Fitting a nanobody to a HicB family protein

How do you hold on to a surface that mixes greasy side chains with polar groups? The site on our target, a HicB family protein from the Patescibacteria group, offered leucines, phenylalanines and a proline-rich tail, interspersed with amides and backbone groups. Covering the first kind is usually favorable, but burying the second without a partner has a cost.

The target sequence: MRKYKNTLQKGSVRYVVFKENDVWYAAGLEFNIVESGDTPQEAILLLFESLSGYVESAKKIKSRPNILNQTTNDEYETMWQNSQKDKEQTKNIFSSGILNMNQILQGLPVPA

The starting nanobody: EVQLVESGGGLVQAGGSLRLSCVASGITIGNAVMAWYRQPPGNERDWVATIIGTLEIYADSVKGRFTVSRDNAKNTLYLQMNSLEPEDTATYYCWDYYYNIWGQGTLVTVSS

A model of the two together, with the target as the first chain:
Amino acid sequence: MRKYKNTLQKGSVRYVVFKENDVWYAAGLEFNIVESGDTPQEAILLLFESLSGYVESAKKIKSRPNILNQTTNDEYETMWQNSQKDKEQTKNIFSSGILNMNQILQGLPVPA
Amino acid sequence: EVQLVESGGGLVQAGGSLRLSCVASGITIGNAVMAWYRQPPGNERDWVATIIGTLEIYADSVKGRFTVSRDNAKNTLYLQMNSLEPEDTATYYCWDYYYNIWGQGTLVTVSS
């Protein structure tokens, strides 16, 4: 019986990038990780780094899968649901999507 | 020295397609974090898309219409733009995160 969407080997994390009070935020829903930046690009990259570090830490300590499948914050869940609609009410959401666990585990590439 | 050179811009009718190229020298794009930005006439430079390894992240305004990709053998980043709208009119720039360098830009004009 499978209880968890996400494991260390498979799954995904939904994200939203939004602006609030002149600050850019990026939130990863299933891990409840939020980063901020001066630009949407900065916020997204910081989020990706934090998601990658979170999974690496979970792997090191062999954490139970529940930390990869947290109850999502209602505000970010609402933003995600709105971002999937074709309506003007999503104007505060700049970018949304899904990051696969394999992509998160790879982390940011390092220059050679 | 590190250089990025964009090309492929031009005049296109609404609904049309263009593929932009960004040829890199002095860096290996396979290990890079790179992005496309655009600057509409008289406006600020806006983020369009980022590529991180195999991960592609898009601004919601272009998602489903634009595709970022790279050809490691040619050391070239691409932006495939489909279903172009007049609002896509801008000078398009590629950007490298680690070196914080920009190309010279390539102008895309979408007529109705």

Every structure and outcome here was computed, and none was measured. Numbering runs sequentially along each chain, without an antibody scheme. I will give binder residues by position and keep names like F48 for the target.

At the start, the binder's CDR2 lay against the target's I44, L45 and F48, its framework met Q41 and F94, and its CDR3 reached L45 and the tail. This design was the current lead as we began.

The first step changed L to I at position 55 and Y to L at position 98. The leucine had rested on the target's F48, L99 and Q103, while the tyrosine lay against P109 and P111 and hydrogen-bonded to the P109 backbone. The variant ranked far worse, with no reliable binding mode. Losing the tyrosine's hold on the tail may have hurt, though either replacement could have been responsible.

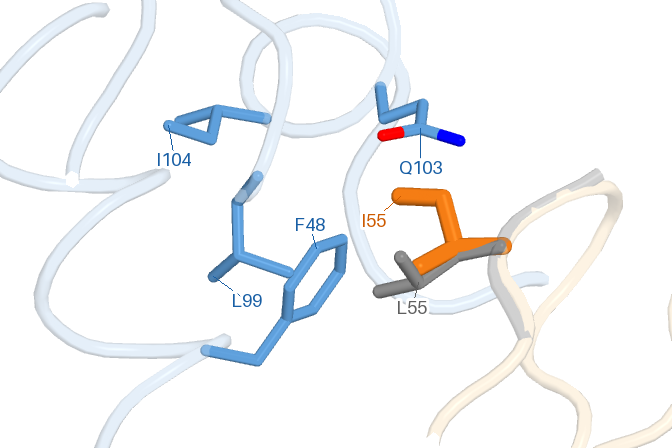
L to I at position 55, laid onto the earlier pose near F48, L99 and Q103, with the old side chain gray, the new one orange and target residues blue. Each close-up shows one of several predicted models, with close polar atoms joined by dashes; the text goes by what most predictions agree on, which may be fewer bonds.

Next came I to V at position 52, G to Y at position 53 and Y to K at position 98. The isoleucine had touched L45, F48, L108 and P109, the glycine only grazed P109, and the tyrosine held the tail. Predicted binding was stronger, and this became the current lead. In a shifted pose, the new tyrosine nestled among F48, L99, Q103, G107 and L108 and hydrogen-bonded to the backbone of Q103 and L108. The valine kept L45 and F48, and the lysine met P109 and A112. Filling the space beside a glycine with a ring was a plausible gain, but the three replacements shared the credit.

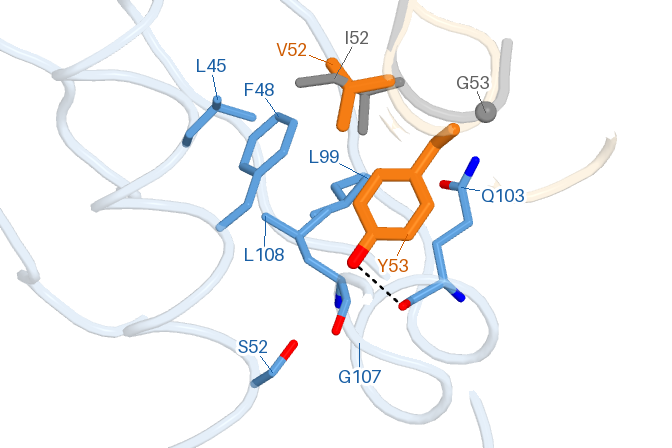
G to Y at position 53 and I to V at position 52 near L45, F48, Q103 and L108, with the old binder laid onto the new pose.

We then had T to D at position 54 and L to I at position 55. The threonine had brushed Q103, and the leucine now sat on Y15 and F48. This design ranked better and took over as the current lead. The aspartate hydrogen-bonded to Q103, as suits a carboxylate facing an amide, while the isoleucine kept both aromatic neighbors. The added bond may explain the gain. Notice also that this isoleucine had appeared in the first step, so its company evidently mattered.

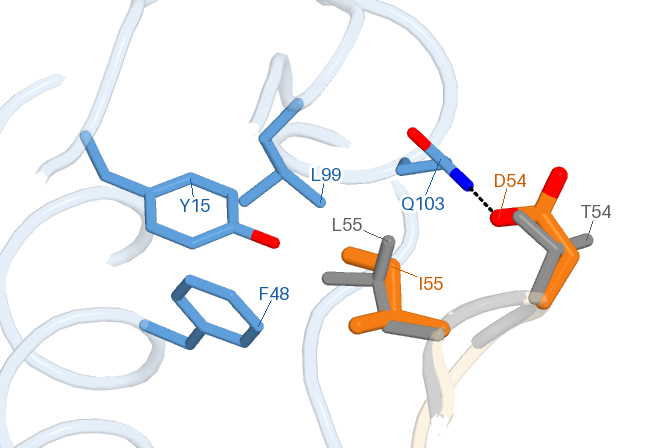
L to I at position 55 and T to D at position 54, beside Y15, F48, L99 and Q103.

The following step changed D to E at position 54, Y to V at position 58 and K to H at position 98. The aspartate had bonded to Q103, the tyrosine skimmed F94, and the lysine lay along P109, V110 and P111. Predicted binding came out weaker. The glutamate still reached Q103, but the histidine let go of P109, and positions 33, 52 and 53 each lost some packing. Those losses perhaps outweighed the new contacts between CDR1 and the tail.

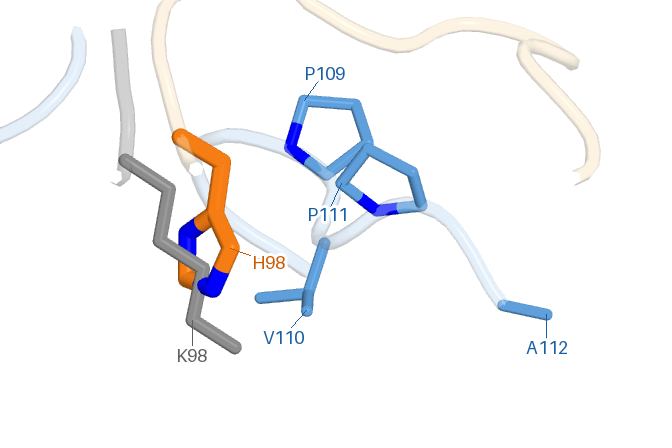
K to H at position 98, alongside P109, V110, P111 and A112.

Now consider Y to I at position 53, I to P at position 57 and K to T at position 98. The tyrosine had filled the space between F48 and L108, the isoleucine covered Q41 and I44, and the lysine followed the tail. The result ranked far worse, and no convincing complex emerged. Shorter side chains may have fallen short of their partners, and proline could also have distorted the backbone.

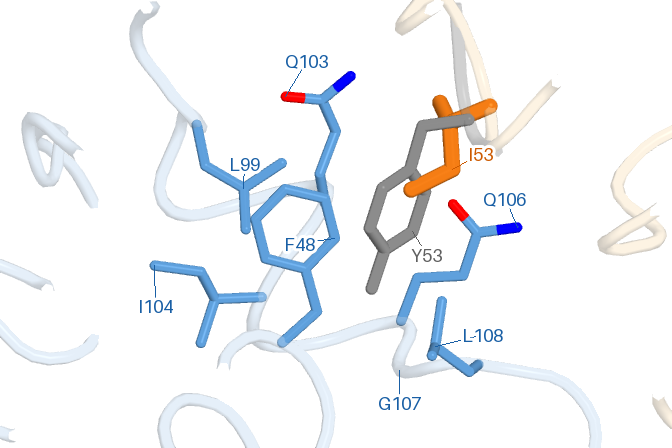
Y to I at position 53, laid onto the earlier pose among F48, L99, Q103 and L108.

Another step changed Y to H at position 53 and I to D at position 57, where the old residues had the contacts just described. Predicted binding was much weaker, again without a dependable pose. Histidine lacks tyrosine's reach, and aspartate would have set a charge beside the greasy I44, so either could have been costly.

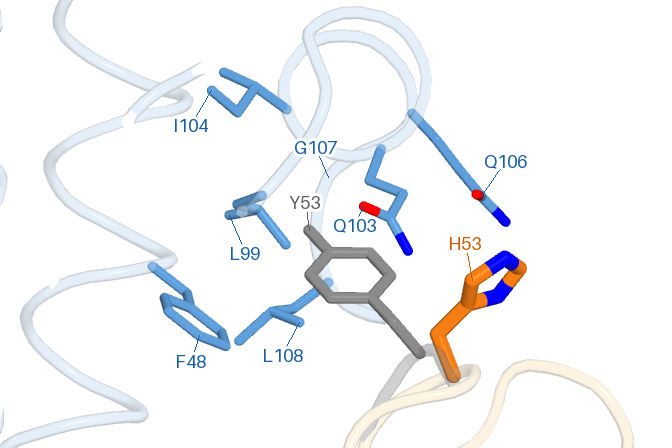
Y to H at position 53, laid onto the earlier pose near F48, L99, Q103 and G107.

Then came a single replacement, Y to T at position 97. This tyrosine had leaned on L45 and hydrogen-bonded to E49. The design ranked far worse. The nanobody adopted a different pose, with the threonine over by Y15, I98 and L99. I infer that the tyrosine had helped fix the orientation, its ring covering a leucine while its hydroxyl met a carboxylate.

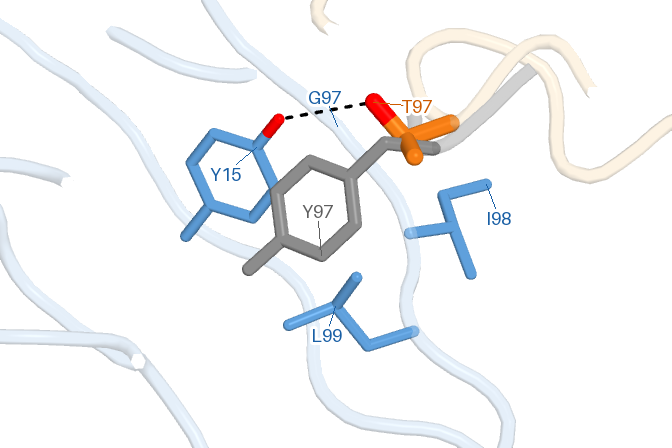
Y to T at position 97 near Y15, I98 and L99, with the old binder laid onto the new pose.

What about V to Y at position 52, where the valine had sat against L45 and F48? Predicted binding weakened greatly. The new ring touched F48 and L108 and bonded to the G107 backbone, but the tyrosine at position 53 lost F48 and L99. The bulkier residue probably crowded its neighbor out of place.

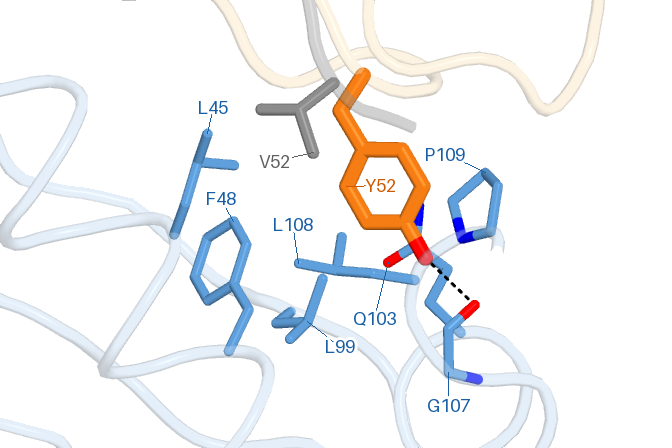
V to Y at position 52, among L45, F48, G107 and L108.

The next step combined N to E at position 31, A to T at position 35 and K to M at position 98. The asparagine had hydrogen-bonded to Q106, the alanine just reached Q41, and the lysine ran along the tail. This ranked far below the current lead. The glutamate made no bond to Q106, the threonine found no lasting partner, and the methionine kept P109 and P111 but not V110. Position 52 also came away from L45 and F48, suggesting a loosened center, though I cannot assign that to one replacement.

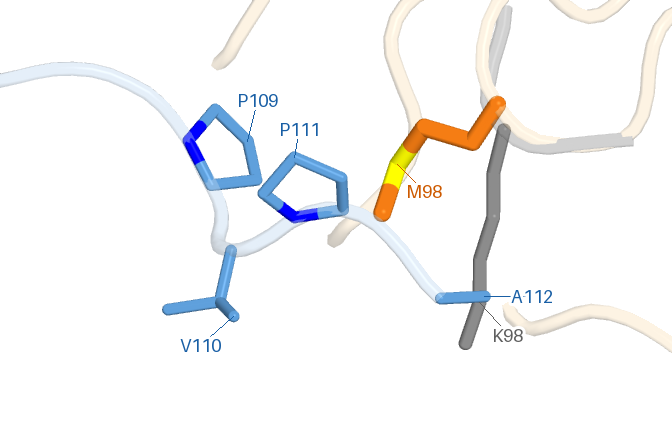
K to M at position 98 beside P109, V110 and P111, with the old binder laid onto the new pose.

A to Q at position 35 was then tried alone, replacing the alanine at the fringe of Q41. Predicted binding was stronger, giving us a new current lead. The glutamine itself only grazed Q41 and L45. Elsewhere, position 52 gained L108, position 53 bonded to the G107 backbone, and position 97 gained V110, while positions 37, 47 and 50 lost their hydrogen bonds to Q41. The benefit seems to have been indirect, perhaps a subtle reseating toward the tail.

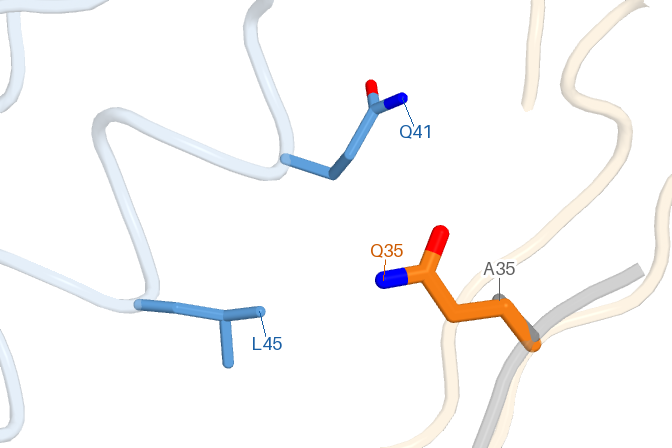
A to Q at position 35, next to Q41 and L45.

From there, a step changed V to Y at position 33 and D to S at position 54. The valine had nestled against L45 and P109, and the aspartate bonded to Q103. The pair ranked far worse and gave no trustworthy pose. The ring may have been too large for the valine's space, or the serine a poorer partner for Q103.

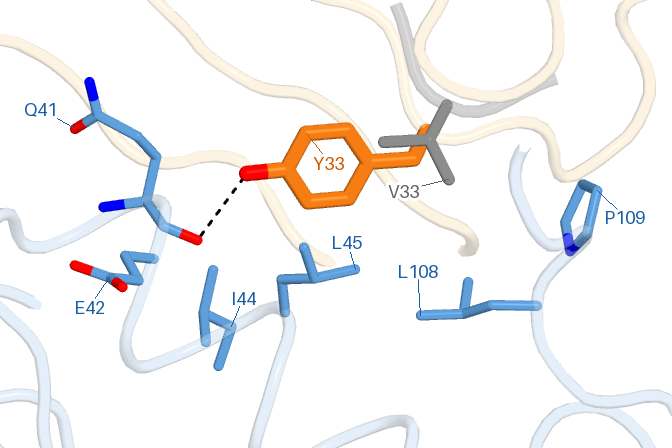
V to Y at position 33, near L45, L108 and P109.

Y to G at position 53 and K to Y at position 98 restored the starting residues there. The tyrosine had been packed between F48 and L108, bonding to the backbone of Q103 and G107, and the lysine touched P109 and V110. Predicted binding was far weaker. The glycine scarcely met Q103, although the tyrosine at position 98 bonded to E49 and covered L108, P109 and P111. Those contacts apparently could not make up for the emptied pocket.

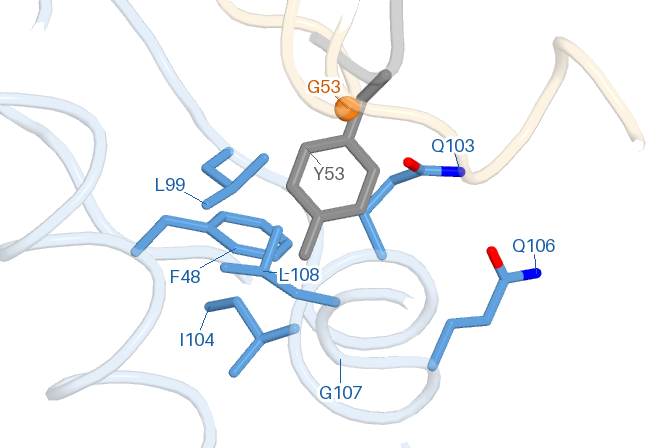
Y to G at position 53, facing F48, L99, Q103 and L108.

Next were Y to M at position 53 and D to L at position 54, whose old side chains had both hydrogen-bonded to Q103, the tyrosine through the target's backbone. This variant ranked much worse, and its placement was uncertain. Two nonpolar side chains presumably left those polar groups unsatisfied.

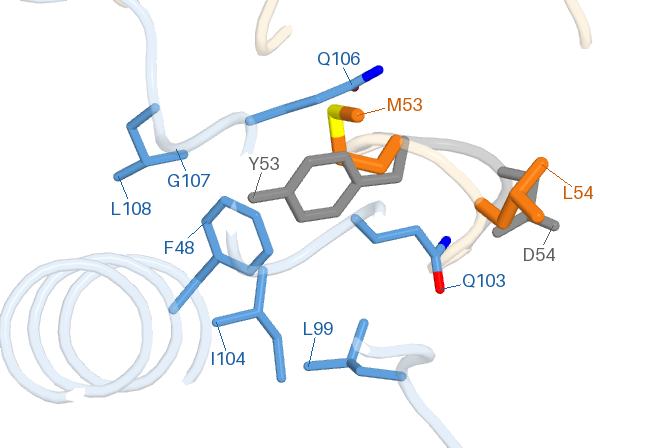
Y to M at position 53 and D to L at position 54, near F48, Q103 and G107.

Then we had N to Y at position 31, Y to F at position 53 and I to M at position 57. The asparagine by now only brushed Q106 and P109, the tyrosine occupied its pocket, and the isoleucine covered Q41 and I44. Predicted binding fell a long way. The new tyrosine met Q106, and the methionine touched P40, I44 and F94. The phenylalanine kept all the old ring's packing partners but lost the backbone hydrogen bonds. That points to the hydroxyl, although the other replacements may have contributed.

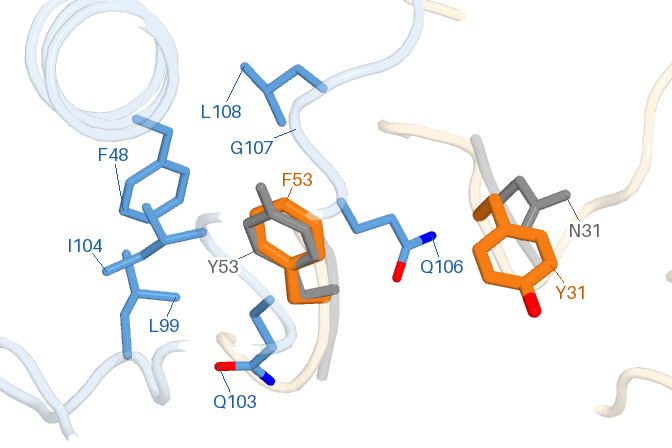
Y to F at position 53 and N to Y at position 31, near F48, Q103, Q106 and G107.

Another step changed Y to L at position 53 and Y to L at position 97. The first tyrosine had held the pocket, and the second spanned L45, V110 and P111 while bonding to E49. The design ranked far worse, with no credible docking arrangement. Leucine preserved the greasiness, but probably lacked the reach and polar tip these sites favored.

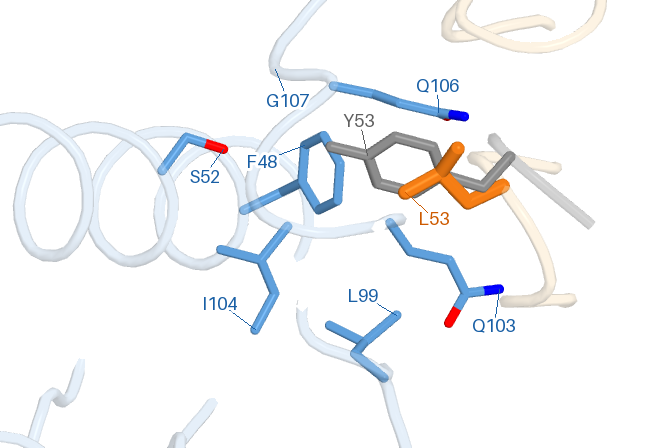
Y to L at position 53, among F48, L99, Q103 and G107.

I to T at position 57 came with Y to F at position 97, replacing the isoleucine on Q41 and I44 and the tyrosine bonded to E49. Much weaker binding was predicted, and no pose could be relied on. Threonine offered less nonpolar surface and phenylalanine had no hydroxyl for E49, so both were plausible causes.

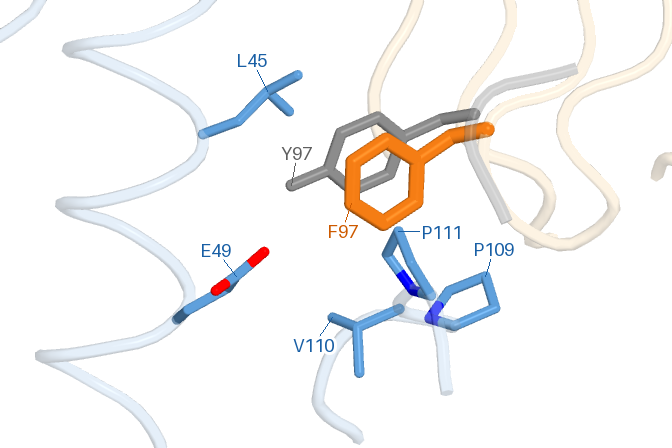
Y to F at position 97, laid onto the earlier pose beside L45, E49, V110 and P111.

The next step changed A to I at position 32 and Y to N at position 53. The alanine had lightly touched P109, and the tyrosine both packed and bonded in its pocket. This ranked far worse. The isoleucine still only skimmed P109, while the asparagine bonded to Q106 and the G107 backbone but lost the ring's packing. Hydrogen bonds alone seemed insufficient there.

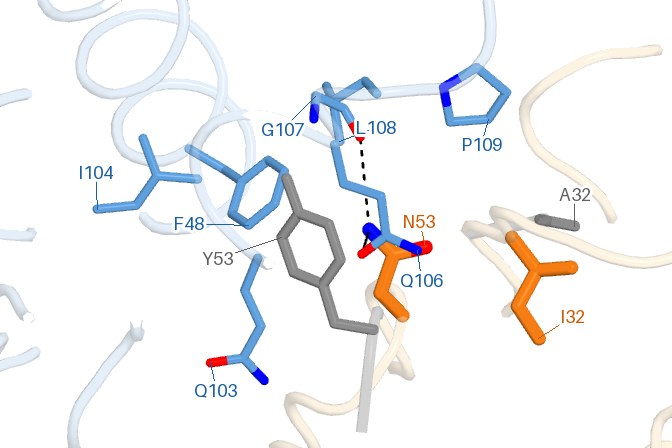
Y to N at position 53 and A to I at position 32, near F48, Q106, G107 and P109.

Then came I to T at position 55 and K to G at position 98. The isoleucine had rested on Y15 and F48, and the lysine on P109 and V110. Predicted binding was far weaker. The threonine made only glancing contact with Y15, I44 and F48, and the glycine offered just a backbone bond to A112. Both had given up nonpolar contact, which likely accounted for the drop.

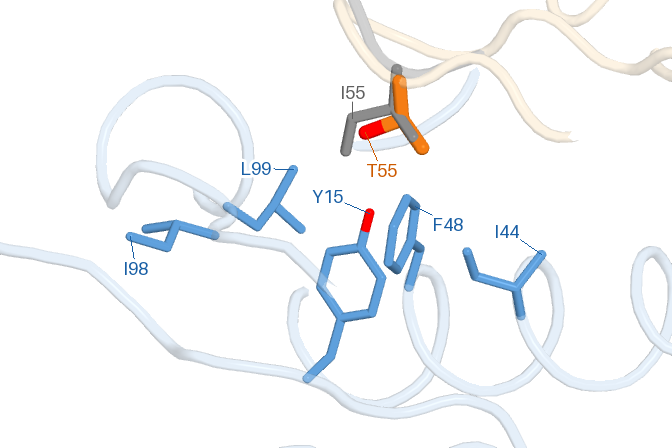
I to T at position 55, near Y15, I44 and F48.

The best design overall was therefore the one reached with A to Q at position 35, which also carried V at position 52, Y at 53, D at 54, I at 55 and K at 98. It ranked far better than the start, and its interface was predicted with confidence.

Its sequence: EVQLVESGGGLVQAGGSLRLSCVASGITIGNAVMQWYRQPPGNERDWVATIVYDIEIYADSVKGRFTVSRDNAKNTLYLQMNSLEPEDTATYYCWDYKYNIWGQGTLVTVSS

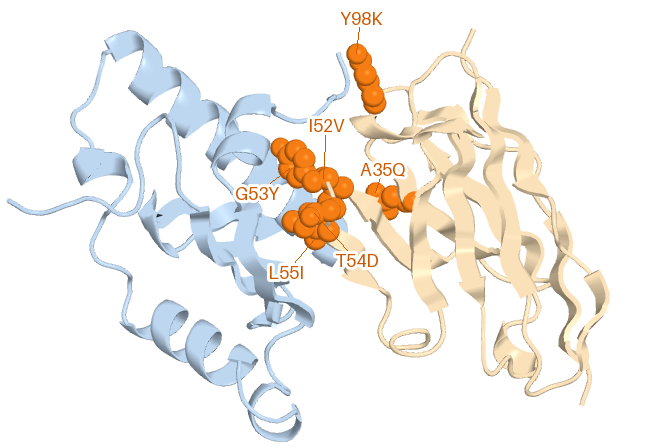
The final complex, with the target pale blue, the binder pale orange and side chains that differ from the start as orange spheres.

So what did this target want? The predictions favored tyrosines at positions 53 and 97, each pairing a ring with a polar tip. The first packed between F48, L99 and L108 and bonded to the backbone of Q103 and G107, while the second bridged L45 and the tail and bonded to E49. Every variant that removed either ranked far worse, though only position 97 was tested alone.

Around them, the predictions favored compact valines at positions 33 and 52 against L45, and isoleucines at 55 and 57 over Y15, F48 and I44. They also favored aspartate at 54 for Q103, a long lysine at 98 along the tail and, indirectly, glutamine at 35. The framework tryptophan at 47 and lysine at 63 met F94, but were never varied. The things to avoid, with the caution that most came in combinations, were bulky rings at 33 or 52, small polar residues at 55 or 57, and any replacement that kept only the greasy half or only the polar half of those tyrosines.